Researcher: The target is an archaeal dihydroneopterin aldolase: MSLLKSIFLQNFSDKRIFQTIFLESVVRTIDIGIHSFEIGHPQRIKFDIFVAIDSIEELVSDDIDDTLNYEYLIEILNSKTQGKRVSLLETLANDILDDVLLPEKVLAATVIVSKLDILDSGNIGCSVSRKK

The starting binder is a nanobody: DVQLVESGGGLVQAGGSLRLSCAASGFTFSSYVMYWGRQAPGKGREWVSGIGTDGGFAAYASSVKGRFTISRDNAKNTLYLQMNNLKPEDTALYYCARAVKSGGIPSLYWGQGTQVTVSS

Predicted structure:
């Protein structure tokens, strides 16, 4: 289990049965950051999103229309990364999280955004989590 | 100060369409996730649809998916619900709600509602 997934599970203490859907290590090149060397200079940002879904009532339906799936996460990322620039990673992460929590079946989520081009190795970024 | 005023309801035959509006004032509209909800006679309140702060993503209750479309115009501080292929079970009082502030403390405020009646 990745460290990112472990962090998500630690932040979620509900005893209900859940499915988790996720989007991990998706990279987009976007203009973000407050420093002069960042403004106007798109950089690689890595996104990790983990979502707890009330599953079962959940009995597994073989109908895609009844099932919330990971494709909505891609849709949200595309929408949030093609608009006006945002200066702070925290702002971008919270904007994504707001949309990720919109579907009724979603119980909680974590959004992690990391800058890939700042360090020689490893990543630096922020993580935001919210329960409904 | 905070006001949400719904309009556009009315009587319509099954299969018909209506467009609801919600005029918002007294807060920074573009900073809040917005919802539509409804309450049928003798029933509890039902979540219908929600839309993110920039309008880039929307979600729907399964009972209305494919028939209803939520949208917002942040320049006009207005939330919309386009309702197509209406059914008698859509008969309800519809209200908009200010749900969560983007990146902030959740808040919830409901409008007075607009009546939608769908005749068979």
């Amino acid at each position: 289990m990745s460290l990112l997934k472990s962090i998500f599970l630690q932040n979620f203490s509900d005893k209900r049965i859940f499915q988790t859907i996720f989007l991990e290590s998706v990279v987009r090149t976007i203009d973000i950051g407050i420093h002069s060397f960042e403004i106007g200079h798109p950089q690689r940002i890595k996104f990790d999103i983990f979502v707890a879904i009330d599953s079962i009532e959940e009995l597994v339906s073989d109908d895609i229309d009844d099932t919330l799936n990971y494709e909505y996460l891609i849709e949200i990322l595309n929408s949030k990364t093609q608009g006006k620039r945002v200066s702070l990673l925290e702002t971008l992460a919270n904007d994504i999280l707001d949309d990720v929590l919109l579907p009724e079946k979603v119980l909680a989520a974590t959004v992690i955004v990391s800058k890939l081009d700042i360090l020689d190795s490893g990543n630096i970024g922020c993580s935001v989590s919210r329960k409904k | 100060d905070v006001q949400l005023v719904e309009s556009g309801g009315g009587l319509v035959q099954a299969g018909g369409s209506l467009r609801l509006s919600c005029a918002a004032s007294g807060f920074t509209f573009s900073s809040y996730v917005m919802y539509w909800g409804r309450q049928a006679p003798g029933k509890g309140r039902e979540w219908v649809s929600g839309i993110g702060t920039d309008g880039g993503f929307a979600a729907y209750a399964s009972s209305v998916k494919g028939r209803f479309t939520i949208s917002r115009d942040n320049a006009k501080n207005t939330l919309y619900l386009q309702m197509n292929n209406l059914k008698p079970e859509d008969t309800a009082l519809y209200y908009c709600a200010r749900a969560v502030k983007s990146g902030g403390i959740p808040s919830l405020y409901w409008g007075q509602g607009t009546q939608v009646t769908v005749s068979s």

How does it sit?

Modeller: The structures and effects discussed here are a model's predictions, plausible but untested by experiment. Numbering runs sequentially along each chain, without an antibody scheme.

CDR2 supplies much of the interface. Its Phe57 rests against the target's Tyr72, Glu75, Ile76, Asp99, Leu102 and Pro103, and its Ala59 against Leu102 and Pro103. Binder Asp54 forms a salt bridge with target Lys80, though near the like-charged Asp99. Elsewhere, CDR1 Val33 meets target Asp98, framework Trp47 meets target Glu104, and CDR3 Ser102 hydrogen-bonds to target Asp95 and Asp98.

Researcher: Each trial is compared with the parent sequence, the best design so far. What does G50H do in CDR2?

Modeller: The predicted effect is strongly negative. Gly50 grazes target Leu102, and the histidine variant cannot be placed reliably. There is probably no room for a ring.

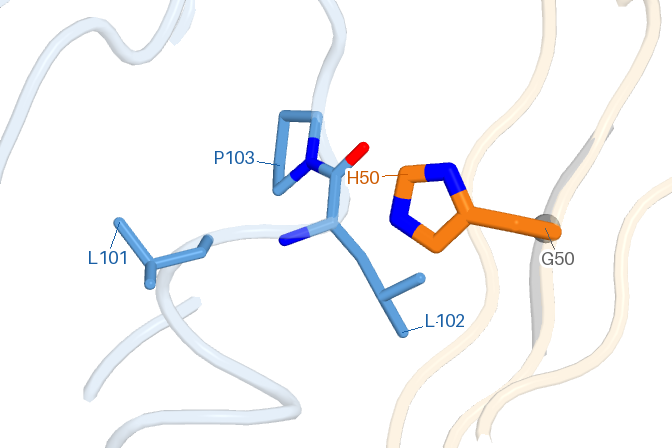
G50H overlaid on the parent pose, with the old residue gray, the new orange, and target Leu101, Leu102 and Pro103 blue. Only one of the repeated predictions is pictured each time, with dashes for its possible hydrogen bonds; some don't hold up in repeat predictions, and the text doesn't count them.

Researcher: And G103Y, in CDR3?

Modeller: Its predicted effect is negative. Gly103 brushes target Asn94, Asp98 and Arg130, while tyrosine brushes only Arg130. Binder Thr53 and Asp54 gain hydrogen bonds to target Lys80 and Ser79, but Phe57 loses target Glu75. The ring apparently adds bulk without useful packing.

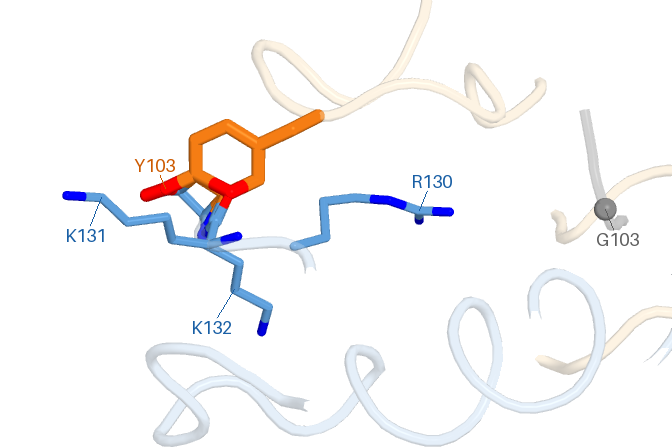
G103Y near target Arg130, Lys131 and Lys132, with the parent overlaid on the new pose.

Researcher: What about G50D?

Modeller: This has a large negative predicted effect. Glycine's light contact with target Leu102 gives way to an uncertain pose. Burying a carboxylate beside leucine would likely be costly.

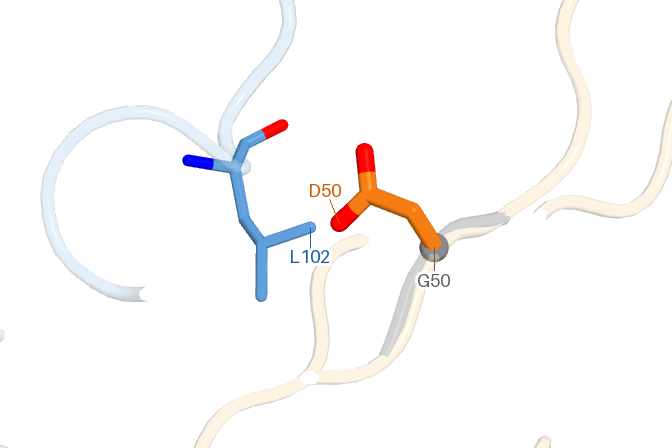
G50D overlaid on the parent pose beside target Leu102.

Researcher: How does K101Y fare in CDR3?

Modeller: The effect is predicted to be strongly negative. Lys101 only skims target Asp98, yet with tyrosine no dependable pose emerges. Losing a positive charge near that acid may matter.

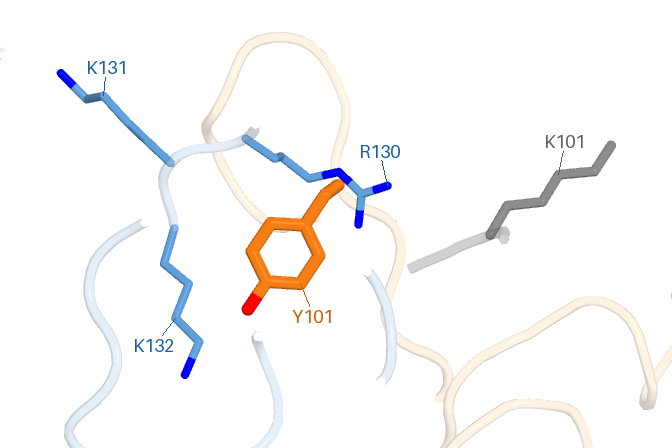
K101Y overlaid on the parent pose near target Arg130, Lys131 and Lys132.

Researcher: And G52I, in CDR2?

Modeller: A strongly negative effect is predicted. Gly52 lightly touches target Asp99 and Leu102, and the variant has no convincing placement. A branched side chain may crowd this close approach.

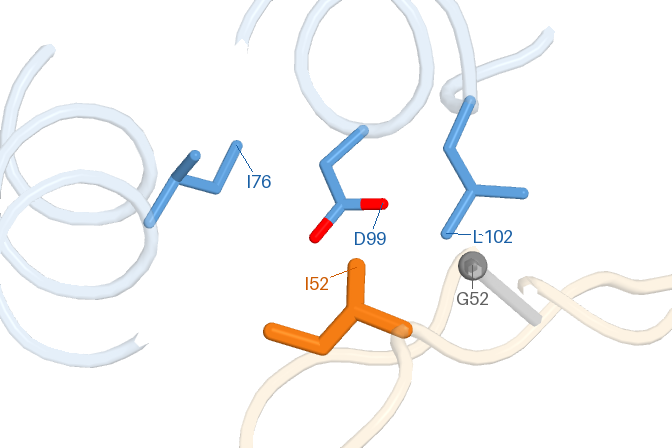
G52I with target Ile76, Asp99 and Leu102.

Researcher: What does G56L do in the same loop?

Modeller: The predicted effect is negative. Gly56 just reaches target Ser79, and leucine leaves the pose unresolved. Perhaps the loop needs a backbone shape that glycine adopts more easily.

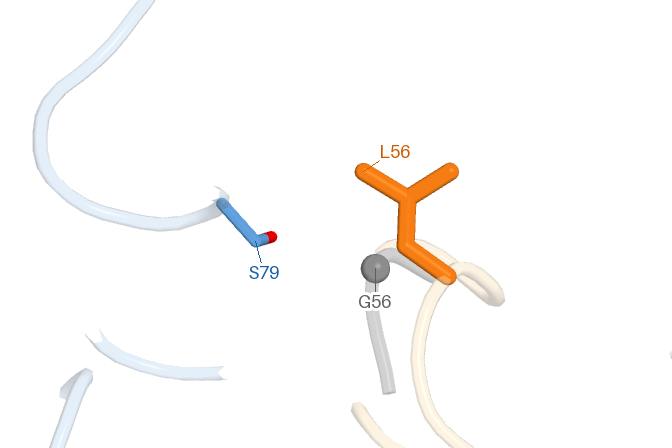
G56L beside target Ser79.

Researcher: What about D54E?

Modeller: Its predicted effect is sharply negative. Asp54 pairs with target Lys80, whereas glutamate yields no trustworthy pose. The charge is unchanged, so the extra methylene may misplace it between target Lys80 and the repelling Asp99.

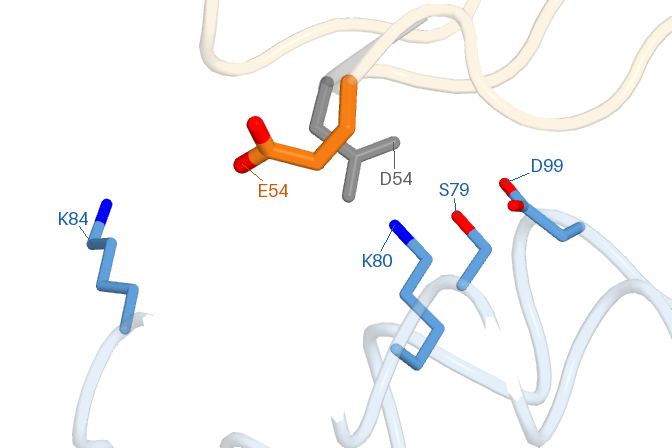
D54E with target Ser79, Lys80, Lys84 and Asp99.

Researcher: And A59S?

Modeller: Here the prediction is a negative effect. Ala59 nestles against target Leu102 and Pro103, and serine makes the placement doubtful. A hydroxyl probably suits this nonpolar patch poorly.

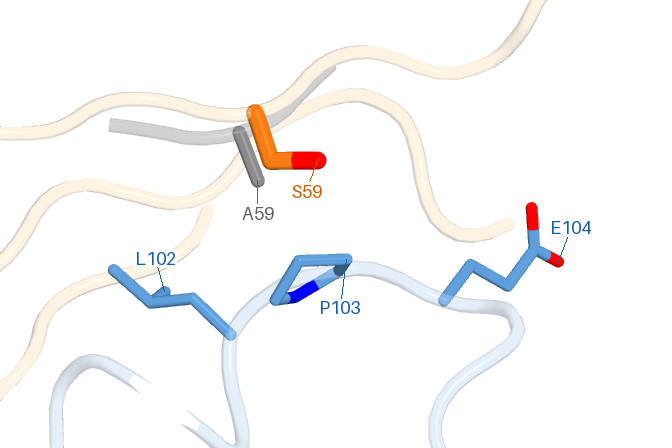
A59S with target Leu102, Pro103 and Glu104.

Researcher: How does T53S fare in CDR2?

Modeller: The predicted effect is positive, and the edit joins the parent sequence. Thr53 grazes target Lys80, Asp98 and Asp99. Serine keeps the hydroxyl, drops a methyl and grazes only Lys80 and Asp99. These contacts do not explain the gain.

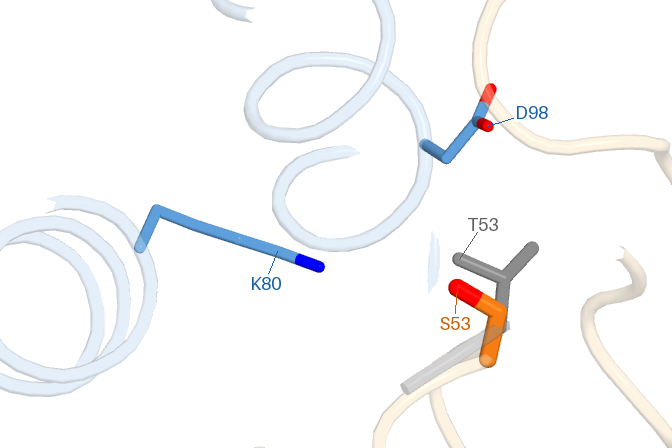
T53S with target Lys80 and Asp98.

Researcher: What about V33S in CDR1 together with G103E in CDR3?

Modeller: Together they have a positive predicted effect, and both are carried forward. In the parent sequence, Val33 packs against target Asp98 and Leu102, which serine merely brushes. Gly103's backbone hydrogen bond to target Asp98 gives way to a faint glutamate contact with target Arg130, possibly helped by opposite charges. Binder Trp47 gains packing with target Pro103, and Pro106 with target Lys132. Neither edit can be credited alone.

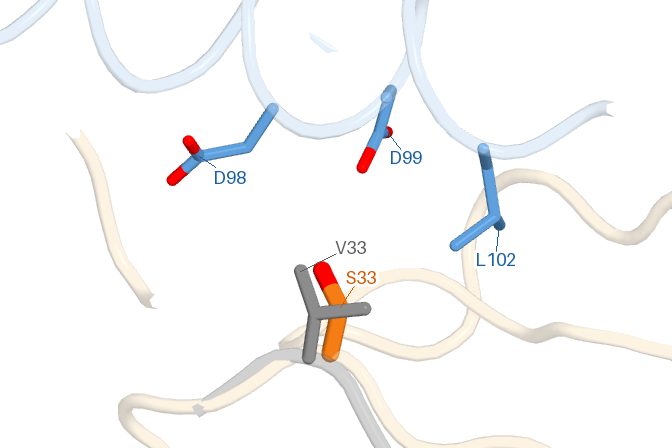
V33S with target Asp98, Asp99 and Leu102.

Researcher: And P106Q, in CDR3?

Modeller: A positive effect is predicted, so this becomes the parent sequence. Pro106 leans on target Lys132. Glutamine instead packs against and hydrogen-bonds to target Arg130, and pairs backbone to backbone with Lys131. Unlike proline, it has a backbone NH, which may help it lie along this target strand. Binder Phe57 loses target Pro103, but Lys101 gains a salt bridge to target Asp98 and rests against Arg130 despite their like charges.

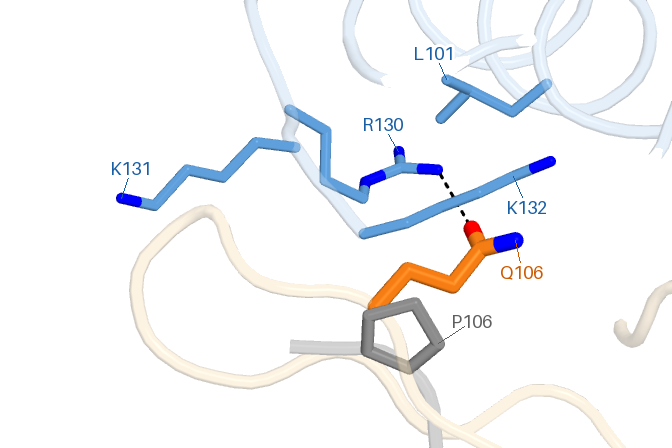
P106Q with target Leu101, Arg130, Lys131 and Lys132.

Researcher: What happens when K101Y accompanies G104E in CDR3?

Modeller: The pair's predicted effect is negative. Tyr101 still meets target Arg130 but loses the Asp98 salt bridge. Gly104 shares a backbone hydrogen bond with target Lys131, while its glutamate replacement finds no lasting contact. Binder Gln106 trades its hydrogen bond to target Arg130 for packing against Lys132, and binder Ala59 and Ile105 lose target Leu102 and Lys131 respectively. This trial cannot apportion the blame.

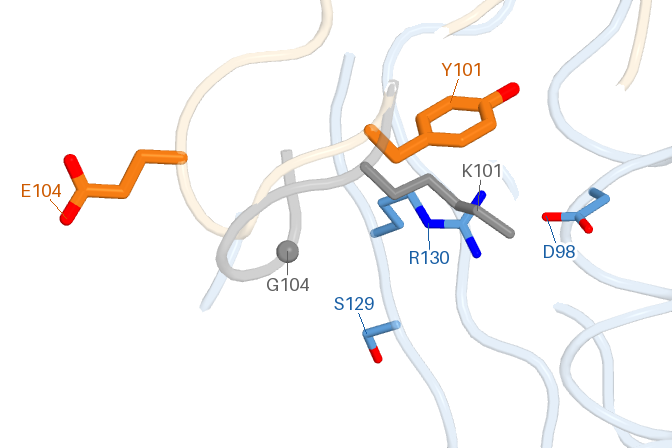
K101Y and G104E with target Asp98, Ser129 and Arg130.

Researcher: And S33H, in CDR1?

Modeller: The predicted effect is strongly negative. Where serine brushes target Asp98 and Leu102, histidine packs against both and hydrogen-bonds to Asp99 and the Asp98 backbone. Binder Phe57 also regains target Pro103. However, Ala59 loses target Leu102, and Lys101 leaves target Arg130. The ring may make its own contacts at the expense of the wider fit.

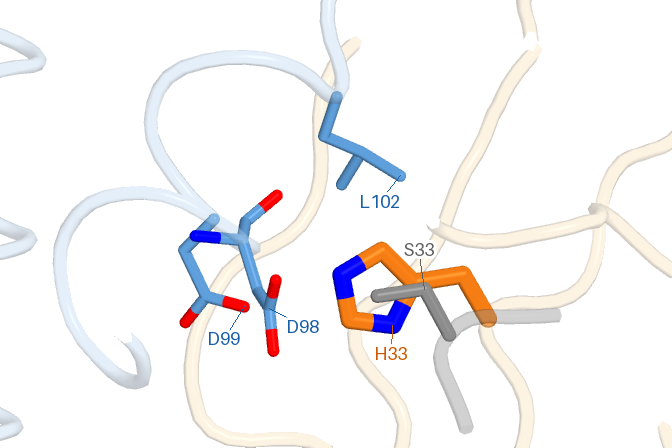
S33H with target Asp98, Asp99 and Leu102.

Researcher: What does I105E do in CDR3?

Modeller: It has a negative predicted effect. Ile105 lies against target Lys131, while glutamate holds no steady contact despite its complementary charge, suggesting that nonpolar packing matters more. Binder Lys101 gains a backbone hydrogen bond to target Arg130 and escapes its like charge, but loses the Asp98 salt bridge. Ala59 also loses target Leu102.

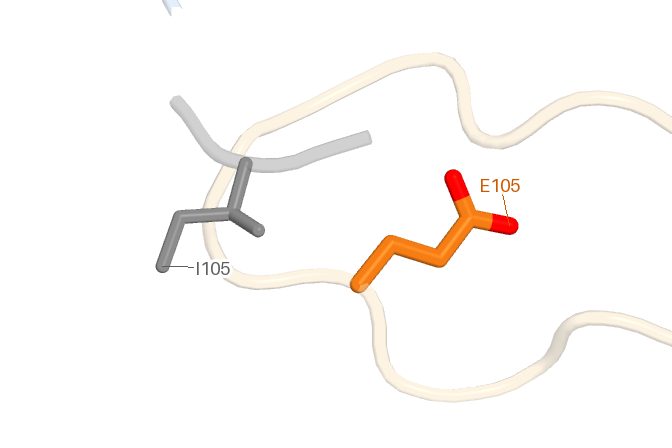
I105E with the parent overlaid on the new pose and no target residue near enough to draw.

Researcher: What about G50V?

Modeller: The prediction is a strongly negative effect. Glycine's glancing contact with target Leu102 is replaced by no reliable pose. Aromatic, acidic and aliphatic replacements all fare badly, which points to a lack of space.

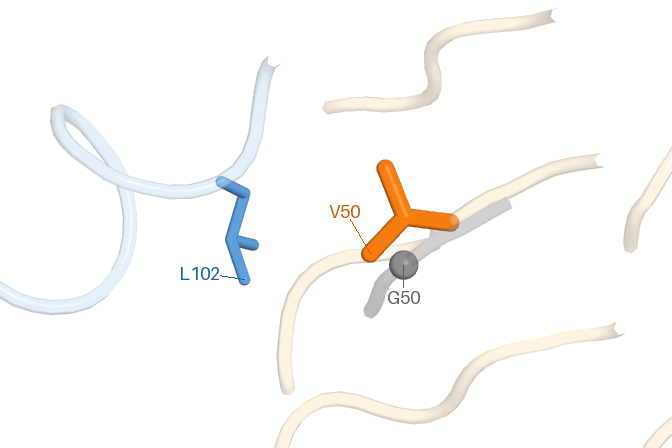
G50V beside target Leu102.

Researcher: And F57R?

Modeller: Its predicted effect is large and negative. Phenylalanine spans target Tyr72, Glu75, Ile76, Asp99 and Leu102, while arginine retains only Ile76. The binder shifts, separating its Asp54 from target Lys80 and Asp99, and its Trp47 from target Pro103. A flexible, charged chain seems a poor substitute for this aromatic anchor.

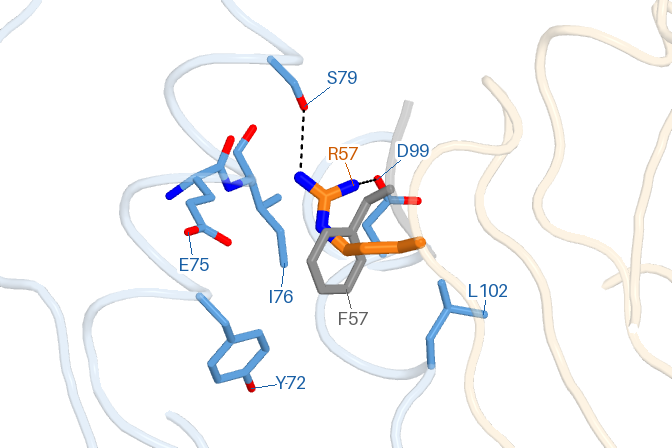
F57R with target Tyr72, Glu75, Ile76, Ser79, Asp99 and Leu102.

Researcher: How does G52R fare with G104A?

Modeller: Their combined predicted effect is strongly negative. Gly52 skims target Asp99 and Leu102, and Gly104 bonds to the backbone of target Lys131, but the variant cannot be placed with confidence. Arginine may crowd CDR2, or alanine may restrict the CDR3 backbone; the trial does not separate them.

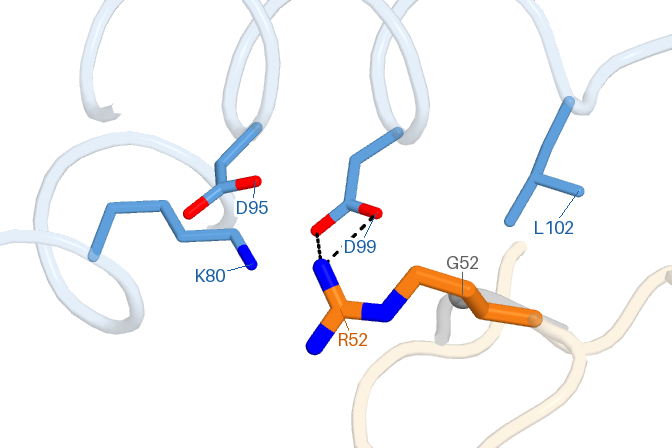
G52R with target Lys80, Asp95, Asp99 and Leu102.

Researcher: Which design ranks highest overall?

Modeller: The one carrying V33S, T53S, G103E and P106Q, which ranks far above the start and has a confident predicted interface: DVQLVESGGGLVQAGGSLRLSCAASGFTFSSYSMYWGRQAPGKGREWVSGIGSDGGFAAYASSVKGRFTISRDNAKNTLYLQMNNLKPEDTALYYCARAVKSEGIQSLYWGQGTQVTVSS

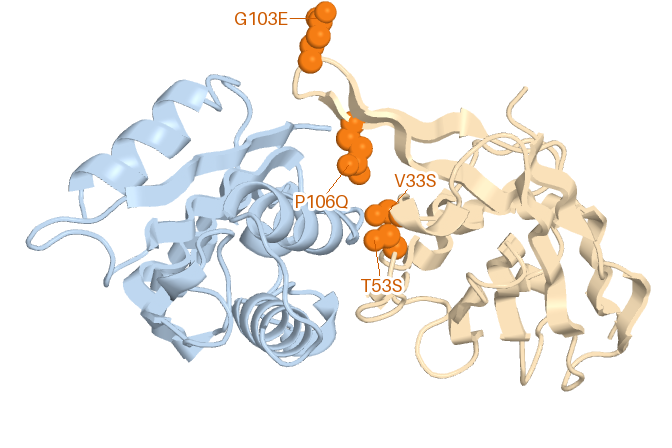
The final complex, with the target pale blue, the binder pale orange, and the side chains from V33S, T53S, G103E and P106Q as orange spheres.

Researcher: What does this target want from a binder?

Modeller: The predictions favor aromatic and small nonpolar side chains around target Leu102. Binder Phe57 links that residue to the helix bearing Tyr72 and Ile76. Binder Tyr35 and Ala59 also meet Leu102, while Trp47 covers target Pro103 and Glu104.

They also favor a short acid at binder position 54 facing target Lys80, and lysine at 101 facing target Asp98. Along the target's Arg130 and Lys131, binder Gly104 and Gln106 supply hydrogen bonds and Ile105 supplies nonpolar packing. Serine is preferred at binder position 53, and Ser33 with Glu103 as a pair.

In the binder, the predictions argue against enlarging the glycines at 50, 52 and 56, placing rings at 33, 101 or 103, lengthening Asp54, or putting polar or charged groups at 57, 59 or 105.